Biochemist: The target is a bacterial DNA topoisomerase III from Bacillota, and its sequence mixes many charged side chains with glycines and cysteines. How does an antibody grip such a polar surface when water competes for every hydrogen bond?

The target sequence is: MFQTERVVIGKCPRCGESVYEGKKNYYCGNRACQFVMWKNDRFFEERGKAFTPKIAAALLKDGKAKVKGLRSMKTGKTYDGTVLLADTGGKYVNYRVEQRGKN

The starting Fv is: VH: EVQLVESGGGLVQPGGSLRLSCAASGFTSSIKRMHWVRQAPGKGLEWVASIFLNTGRSSYADSVKGRFTISADTSKNTAYLQMNSLRAEDTAVYYCARLGYDYGGTILGFAYWGQGTLVTVSS VL: DIQMTQSPSSLSASVGDRVTITCRASQSIRNELAWYQQKPGKAPKLLIYSASTLQSGVPSRFSGSRSGTDFTLTISSLQPEDFATYYCQQFDTLPLTFGQGTKVEIK

Backbone model:
């Protein structure tokens, strides 16, 4: 047989259906939804950080993920920060690092 | 006919609260996301908050985080903005807005806007 | 946050003039940019989306273009109904941000 169980990593923030881990991405199983997070997204690559399923699952669950070892694009030094899911609901899913101010 | 209608604006003292409503009608597909955008008198546009109606997932501008809460009642196609601890700088016309989508699902930007409701925060 | 810097803040022009408004993003936003027209007392009206695609019902004298992080709205032959304030806005990431606006006034 050819059927492979898809690995569920969380729920889609747009439609609530399952998000699966693919070879190159994390994608919503609802084809009408079009939510996708690419493993090679520039945000993580530019900051020297692998976009792992653990990070993706946290973003799906909480809208944010605590991430260690991000590379500063300004200084090149590493730091720890909170990555926020910056989903406009559109063609691309993006990310930002939470500004210092607490909360 | 597609309509977004805001209500609930008015005059309030600093520290006070107001609840805005945005009722949607005439859309042929389910509304997926609603936004609030405000404009202070004589100033530019500022995005305030958004909510995905199916999941309740919400996002806020830093200027209102912790003071404003966006919510929705999908059975009424209505979004709400609960505004607490109001400040003079919150004085603005508040618009609700919805993204447009083309035939292929591409986001058109804010294709739908309400008429706006004025909130004045003054002693 | 992505800053959207519009230029100029205002301009005076005559009917028939070619008008150009620019908007610079503080980082890449791909083609995720919209242009709006707003007249006094009215909600904004969407003109251009995806940097260069004309919204349905918008006259063909309006056009948009992108060069890297610089975006341009052009009105090829200004008409009396085009005197308004114009805003750019990015849809690439949250928070959604607008340019500060460009007021187009009659000369």
């Amino acid at each position: 047989m050819f059927q492979t169980e898809r690995v569920v990593i969380g729920k889609c923030p747009r439609c609530g259906e399952s998000v699966y881990e693919g070879k190159k991405n994390y994608y919503c199983g609802n084809r009408a939804c079009q939510f996708v997070m690419w493993k090679n997204d520039r945000f993580f690559e530019e900051r020297g950080k692998a976009f792992t399923p653990k990070i993706a699952a946290a973003l799906l669950k909480d809208g944010k993920a605590k991430v260690k070892g991000l590379r500063s694009m300004k200084t090149g030094k590493t730091y720890d920060g909170t990555v926020l899911l910056a989903d406009t609901g559109g063609k691309y899913v993006n990310y930002r690092v939470e500004q210092r101010g607490k909360n | 006919e597609v309509q977004l209608v805001e209500s609930g604006g008015g005059l309030v003292q600093p520290g006070g609260s107001l609840r805005l409503s945005c009722a949607a009608s005439g859309f042929t597909s389910s509304i997926k996301r609603m936004h609030w955008v405000r404009q202070a008198p004589g100033k530019g546009l500022e995005w305030v908050a958004s909510i995905f109606l199916n999941t309740g997932r919400s996002s806020y501008a830093d200027s209102v985080k912790g003071r404003f809460t966006i919510s929705a009642d999908t059975s009424k196609n209505t979004a709400y903005l609960q505004m607490n601890s109001l400040r003079a700088e919150d004085t603005a016309v508040y618009y609700c807005a919805r993204l447009g989508y083309d035939y292929g699902g591409t986001i058109l930007g804010f294709a739908y806007w309400g008429q706006g409701t004025l909130v004045t925060v003054s002693s | 946050d992505i800053q959207m810097t519009q230029s100029p803040s205002s301009l005076s022009a005559s009917v028939g003039d070619r008008v150009t408004i620019t908007c610079r993003a503080s980082q890449s936003i791909r083609n995720e940019l919209a242009w709006y027209q707003q007249k006094p007392g009215k909600a904004p009206k969407l003109l251009i989306y995806s940097a260069s695609t004309l919204q349905s019902g918008v006259p063909s004298r309006f056009s948009g273009s992108r060069s890297g992080t610089d975006f341009t709205l052009t009105i090829s032959s200004l008409q009396p109904e085009d005197f308004a304030t114009y805003y750019c806005q990015q849809f690439d990431t949250l928070p959604l941000t607008f340019g500060q606006g460009t007021k187009v006034e009659i000369k």

Structural biologist: Every structure and effect here is computed, by comparing modelled interfaces, and none is measured. Numbering is sequential along each chain, and residues without a VH or VL label are the target's. Each design is compared with the template, the best design so far. The starting Fv has no reliable predicted placement on the target.

Biochemist: What does VL Pro95Trp do in CDR-L3?

Structural biologist: It comes out behind in the prediction. Neither version docks convincingly, so contacts cannot say why.

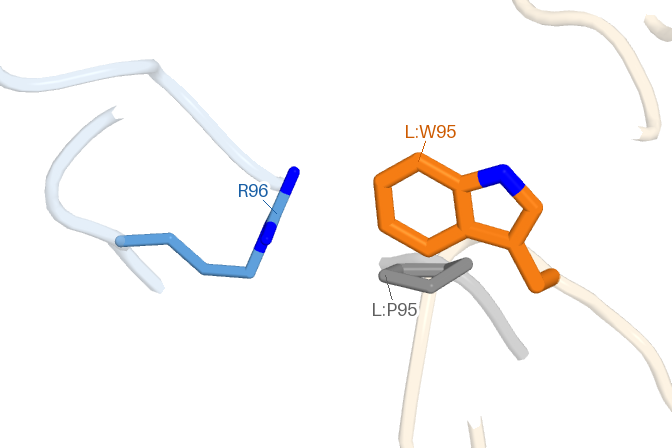
VL Pro95Trp near Arg96, with the old side chain gray, the new one orange and target residues blue. Throughout, dashed lines are the polar contacts of just the one model drawn; some don't hold up in repeat predictions, and the text doesn't count them.

Biochemist: And VH Arg57Ser, in CDR-H2?

Structural biologist: It scores below the template. A long cationic side chain becomes a short neutral one, and the placement stays uncertain.

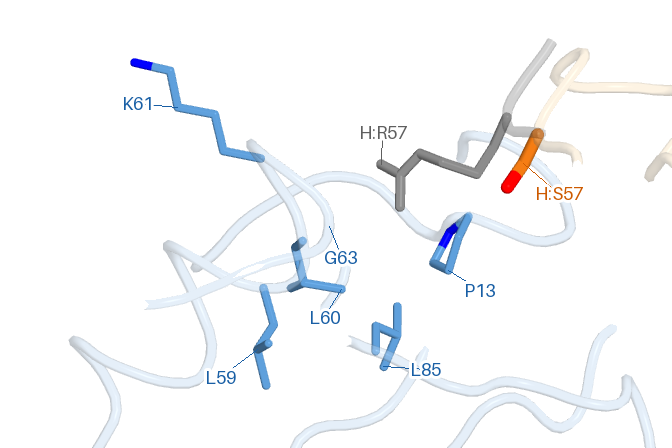
VH Arg57Ser with Pro13, Leu59, Leu60 and Lys61.

Biochemist: What about VL Pro95Arg?

Structural biologist: It is predicted to impair binding, again without a dependable pose. Both replacements remove proline's backbone constraint, which may help shape the loop.

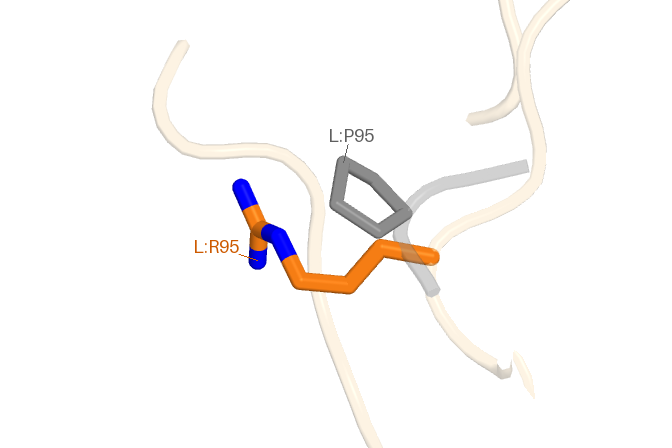
VL Pro95Arg, with the old binder overlaid on the new pose and no target residue close enough to draw.

Biochemist: How does VL Glu32Tyr fare in CDR-L1?

Structural biologist: It is predicted to bind more weakly. Trading the carboxylate for an aromatic ring leaves the docking unresolved.

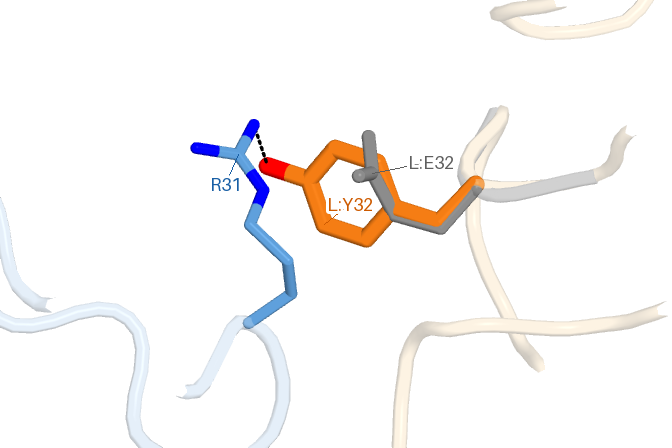
VL Glu32Tyr near Arg31, with the old binder overlaid on the new pose.

Biochemist: And VH Phe52Tyr, in CDR-H2?

Structural biologist: It scores about level. The added hydroxyl brings no settled pose, and the template stays.

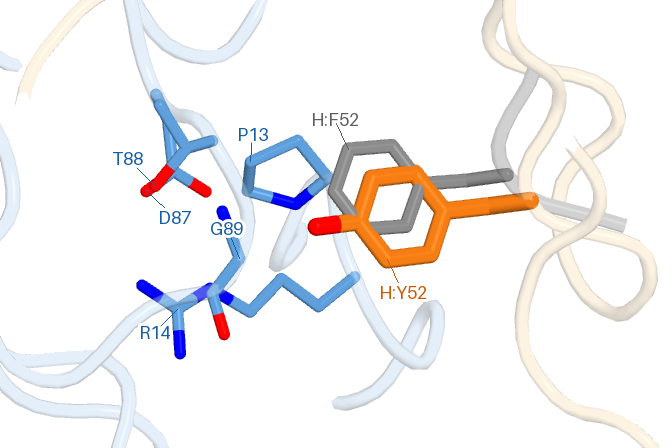
VH Phe52Tyr with Pro13, Arg14 and Asp87 to Gly89.

Biochemist: What if VL Arg30Asn, Asp92Glu and Leu96Trp come together?

Structural biologist: The combination comes out behind in the prediction. No trustworthy interface appears, and the three effects cannot be separated.

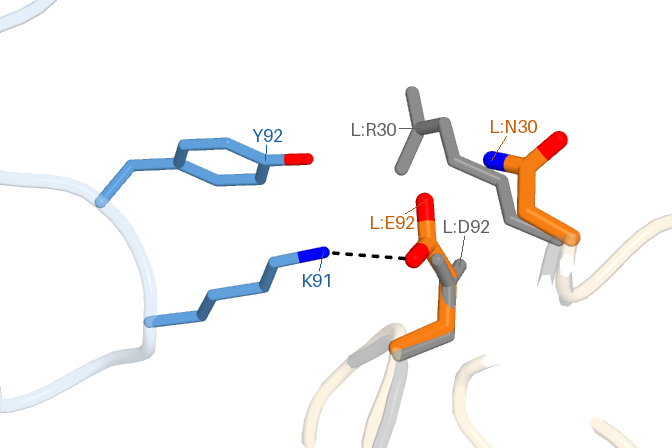
VL Asp92Glu and Arg30Asn near Lys91 and Tyr92, with the old binder overlaid on the new pose.

Biochemist: What about VL Leu94Asp, in CDR-L3?

Structural biologist: It is predicted to improve binding greatly, and becomes the template. A definite pose emerges, with VL Asp94 lying against Ala86 and Thr88. It forms a main-chain to main-chain hydrogen bond with Ala86, and its backbone also bonds to Arg96. Those bonds need no carboxylate, so they do not explain why leucine fares differently.

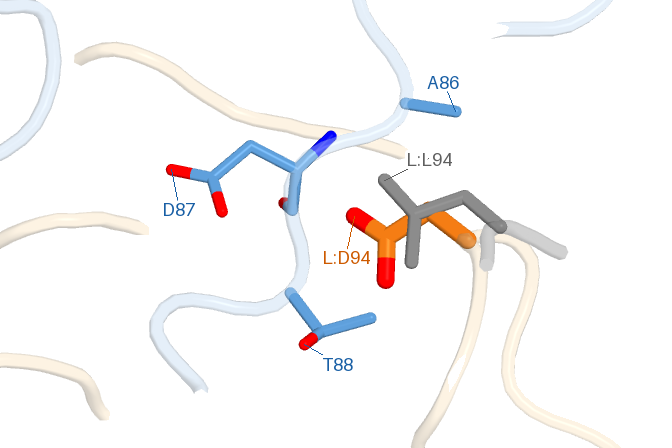
VL Leu94Asp with Ala86, Asp87 and Thr88.

Biochemist: How about VH Thr55Arg and Arg57Trp with VL Glu32Tyr?

Structural biologist: That design scores far below the template, and the pose dissolves. In the template, VH Thr55 touches Pro13 and Cys15 and hydrogen-bonds to the Pro13 backbone. VH Arg57 meets Pro13 and bonds to the Leu60 backbone, while VL Glu32 rests against Tyr92. Larger side chains may crowd these sites, but none can be singled out.

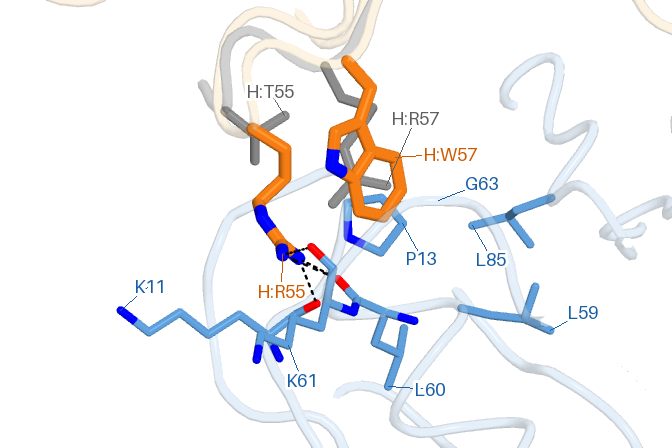
VH Thr55Arg and Arg57Trp with Lys11, Pro13 and Leu59 to Lys61.

Biochemist: And VH Lys32Met, in CDR-H1?

Structural biologist: It is predicted to be very harmful. The lysine only grazes Ala32, whereas methionine settles against Arg14. Elsewhere, VH Arg57 loses its bond to Leu60 and VL Pro95 loses contact with Arg96, suggesting that the new contact comes with a shift across the interface.

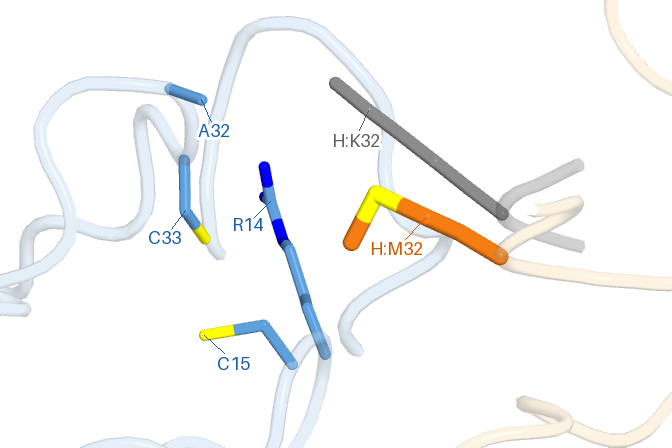
VH Lys32Met with Arg14, Cys15, Ala32 and Cys33.

Biochemist: What does VH Phe52Arg do?

Structural biologist: It comes out far behind in the prediction, with no reliable docking. The phenylalanine lies against Arg14 and Gly89. A flat neutral ring plausibly suits that spot, whereas arginine would bring like charges together.

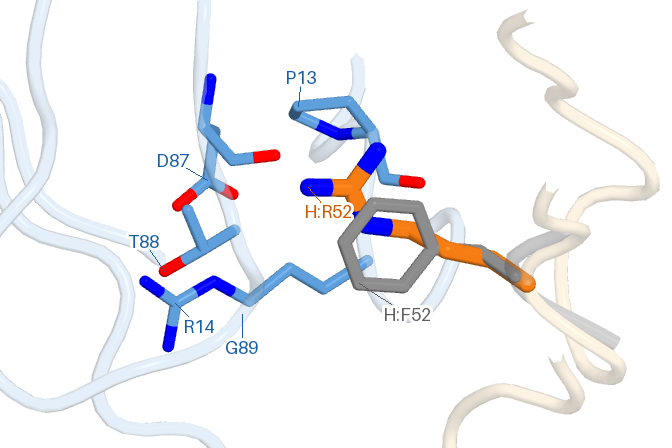
VH Phe52Arg overlaid on the template's pose, with Arg14 and Asp87 to Gly89.

Biochemist: And VH Phe52Ser, Asn54Ser and Leu108Phe together?

Structural biologist: They are predicted to impair binding severely. The pose is lost, including the ring's contacts and that of VH Asn54 with Cys15; VH Leu108 has no stable contact to lose. Shrinking two contact residues may leave gaps, though no single substitution is isolated.

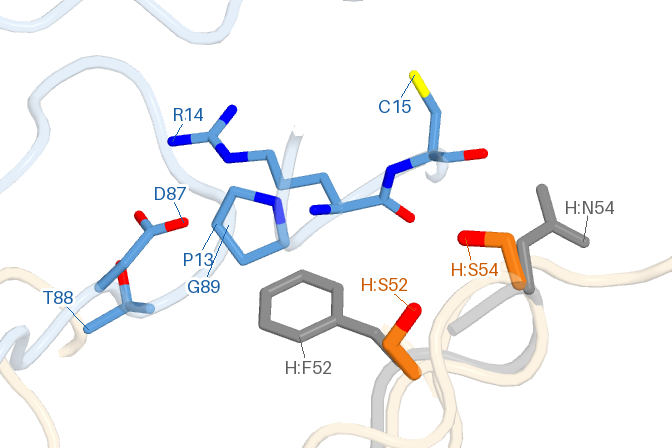
VH Phe52Ser and Asn54Ser overlaid on the template's pose, with Arg14, Cys15 and Gly89.

Biochemist: What about VH Arg57Met?

Structural biologist: It is predicted to be harmless, scoring about the same, so the template keeps arginine. Methionine retains the Pro13 contact but gives up the Leu60 hydrogen bond. Given the earlier serine result, a long side chain may matter more than that bond.

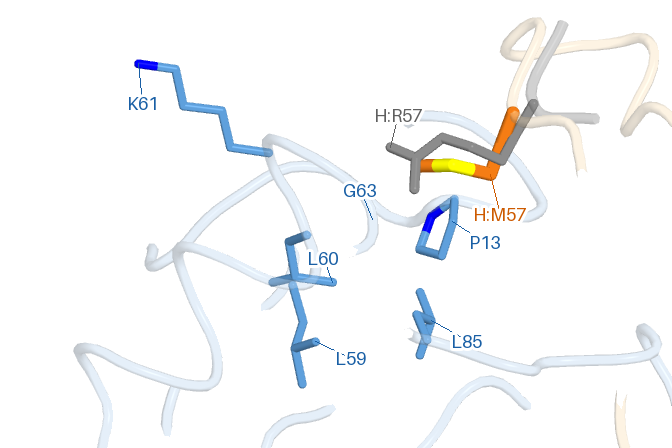
VH Arg57Met with Pro13, Leu59, Leu60 and Lys61.

Biochemist: How does VH Leu108Tyr fare in CDR-H3?

Structural biologist: It is predicted to bind more tightly and is carried forward. Where leucine makes no lasting contact, tyrosine reaches Gly90 and Lys91. Glycine leaves its backbone exposed and lysine offers a hydrocarbon stem, both plausible partners for a ring.

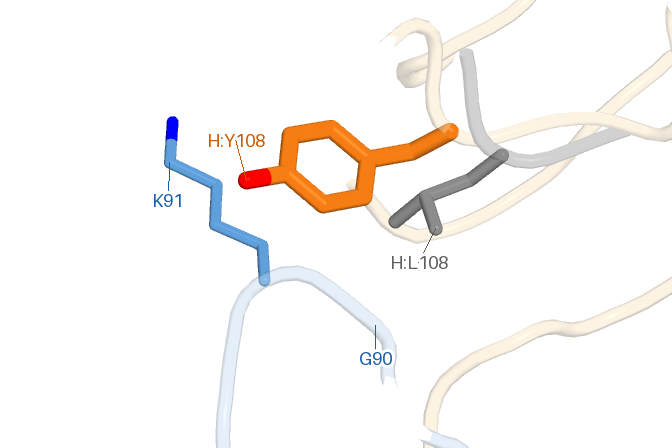
VH Leu108Tyr with Gly90 and Lys91.

Biochemist: And VL Thr93Arg, in CDR-L3?

Structural biologist: It scores far below the template. Threonine sits against Asn94, but with arginine the Fv has no secure placement. Its length or charge may be hard to accommodate there.

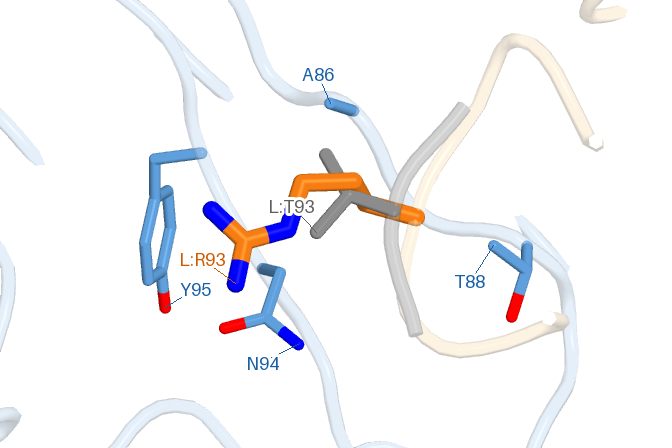
VL Thr93Arg overlaid on the template's pose, with Ala86, Thr88, Asn94 and Tyr95.

Biochemist: What about VH Arg33Gln with VL Thr93Leu and Asp94Ile?

Structural biologist: They come out ahead in the prediction, and all three enter the template. VH Gln33, in CDR-H1, keeps arginine's hydrogen bond to the Thr88 backbone, though not its packing. VL Leu93 touches Ala86 as well as Asn94. VL Ile94 keeps all of aspartate's contacts, so this design needs no charge there. Elsewhere, VH Lys32 gains a bond to the Ala32 backbone and VH Tyr108 one to Gln34, while VL Pro95 leaves Arg96. The credit belongs to the set.

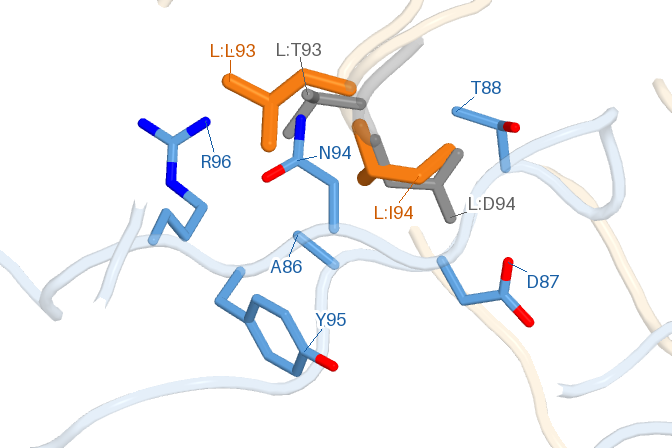
VL Asp94Ile and Thr93Leu with Ala86 to Thr88 and Asn94 to Arg96.

Biochemist: And VH Phe52Asn, Asn54Lys and Tyr108Phe?

Structural biologist: That design is predicted to bind far more weakly. VH Asn52 still touches Arg14 and bonds to its backbone, but loses Gly89. VH Lys54 keeps the Cys15 contact. VH Phe108 stays against Gly90 and Lys91 but has no hydroxyl for Gln34. Elsewhere, VH Thr55 gains contact with Arg14, while VH Lys32 loses its Ala32 bond and VL Glu32 leaves Lys91. Any of the three could be responsible.

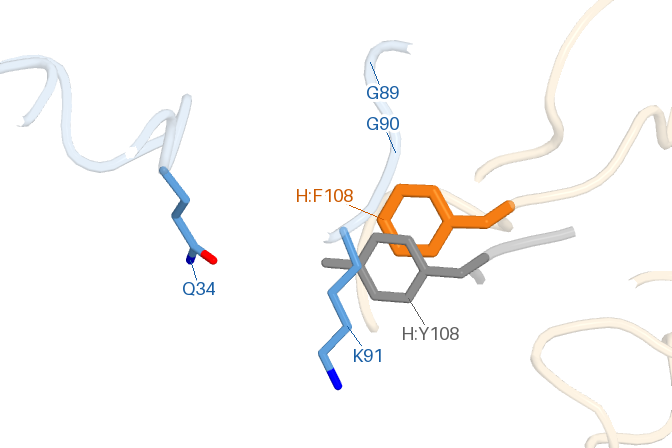
VH Tyr108Phe with Gln34, Gly89, Gly90 and Lys91.

Biochemist: What does VL Asp92Thr do in CDR-L3?

Structural biologist: It is predicted to be very harmful. Aspartate hydrogen-bonds to Asn94 through both backbone and side chain; threonine keeps the backbone bond, but its side chain merely touches. VH Tyr108 also loses Gln34, VL Arg30 loses Tyr92 and VL Glu32 loses Lys91. New contacts from VH Phe52 to Asp87, VH Leu99 to Gly89 and the VH Gly104 backbone to Gln34 evidently do not compensate. The carboxylate may help hold the Fv in position.

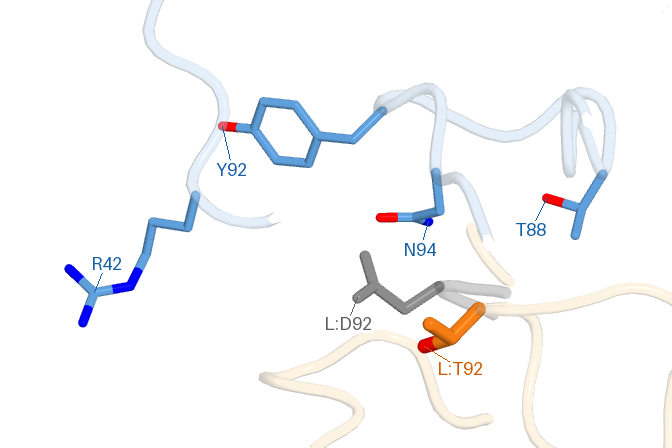
VL Asp92Thr with Arg42, Thr88, Tyr92 and Asn94.

Biochemist: Which design is best overall?

Structural biologist: The one carrying VH Arg33Gln and Leu108Tyr with VL Thr93Leu and Leu94Ile, the last reached by way of aspartate. It scores far above the start, and its interface is predicted with confidence.

Its sequence is: VH: EVQLVESGGGLVQPGGSLRLSCAASGFTSSIKQMHWVRQAPGKGLEWVASIFLNTGRSSYADSVKGRFTISADTSKNTAYLQMNSLRAEDTAVYYCARLGYDYGGTIYGFAYWGQGTLVTVSS VL: DIQMTQSPSSLSASVGDRVTITCRASQSIRNELAWYQQKPGKAPKLLIYSASTLQSGVPSRFSGSRSGTDFTLTISSLQPEDFATYYCQQFDLIPLTFGQGTKVEIK

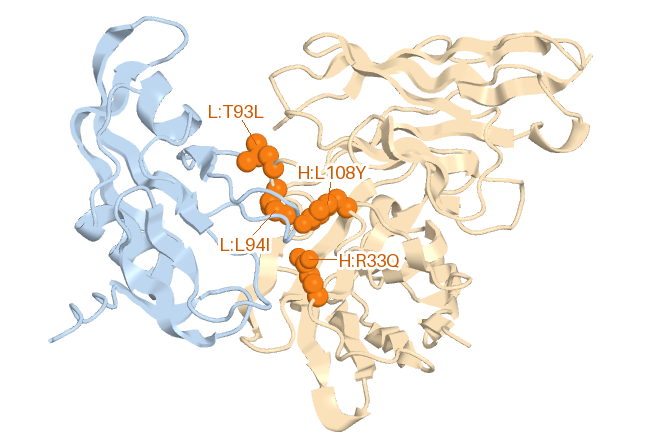
The final complex, with the target pale blue, the binder pale orange and side chains that differ from the start as orange spheres.

Biochemist: So what does this target want from a binder?

Structural biologist: The predictions favor CDR-L3 fitted against the stretch from Ala86 to Arg96, largely through backbone hydrogen bonds. They favor aspartate at VL 92 for Asn94, an uncharged residue such as leucine at VL 93, and isoleucine or aspartate over leucine at VL 94. Around these, VL Phe91, VL Leu96 and VH Gln33 meet Thr88, VL Arg30 and VL Glu32 meet Tyr92, and framework VL Asp1 forms a salt bridge with Arg96.

In VH, they favor lysine at 32, a neutral aromatic ring at 52 against Arg14 and Gly89, a long side chain at 57 beside Pro13, and tyrosine at 108 for Gly90, Lys91 and Gln34. The compact VH Asn54 and VH Thr55 cover Cys15, though neither is varied alone.

They disfavor arginine at VH 52 or VL 93, methionine at VH 32 and threonine at VL 92. With less certainty, since the comparisons lack a settled pose, they also favor keeping VL Pro95 and VL Glu32.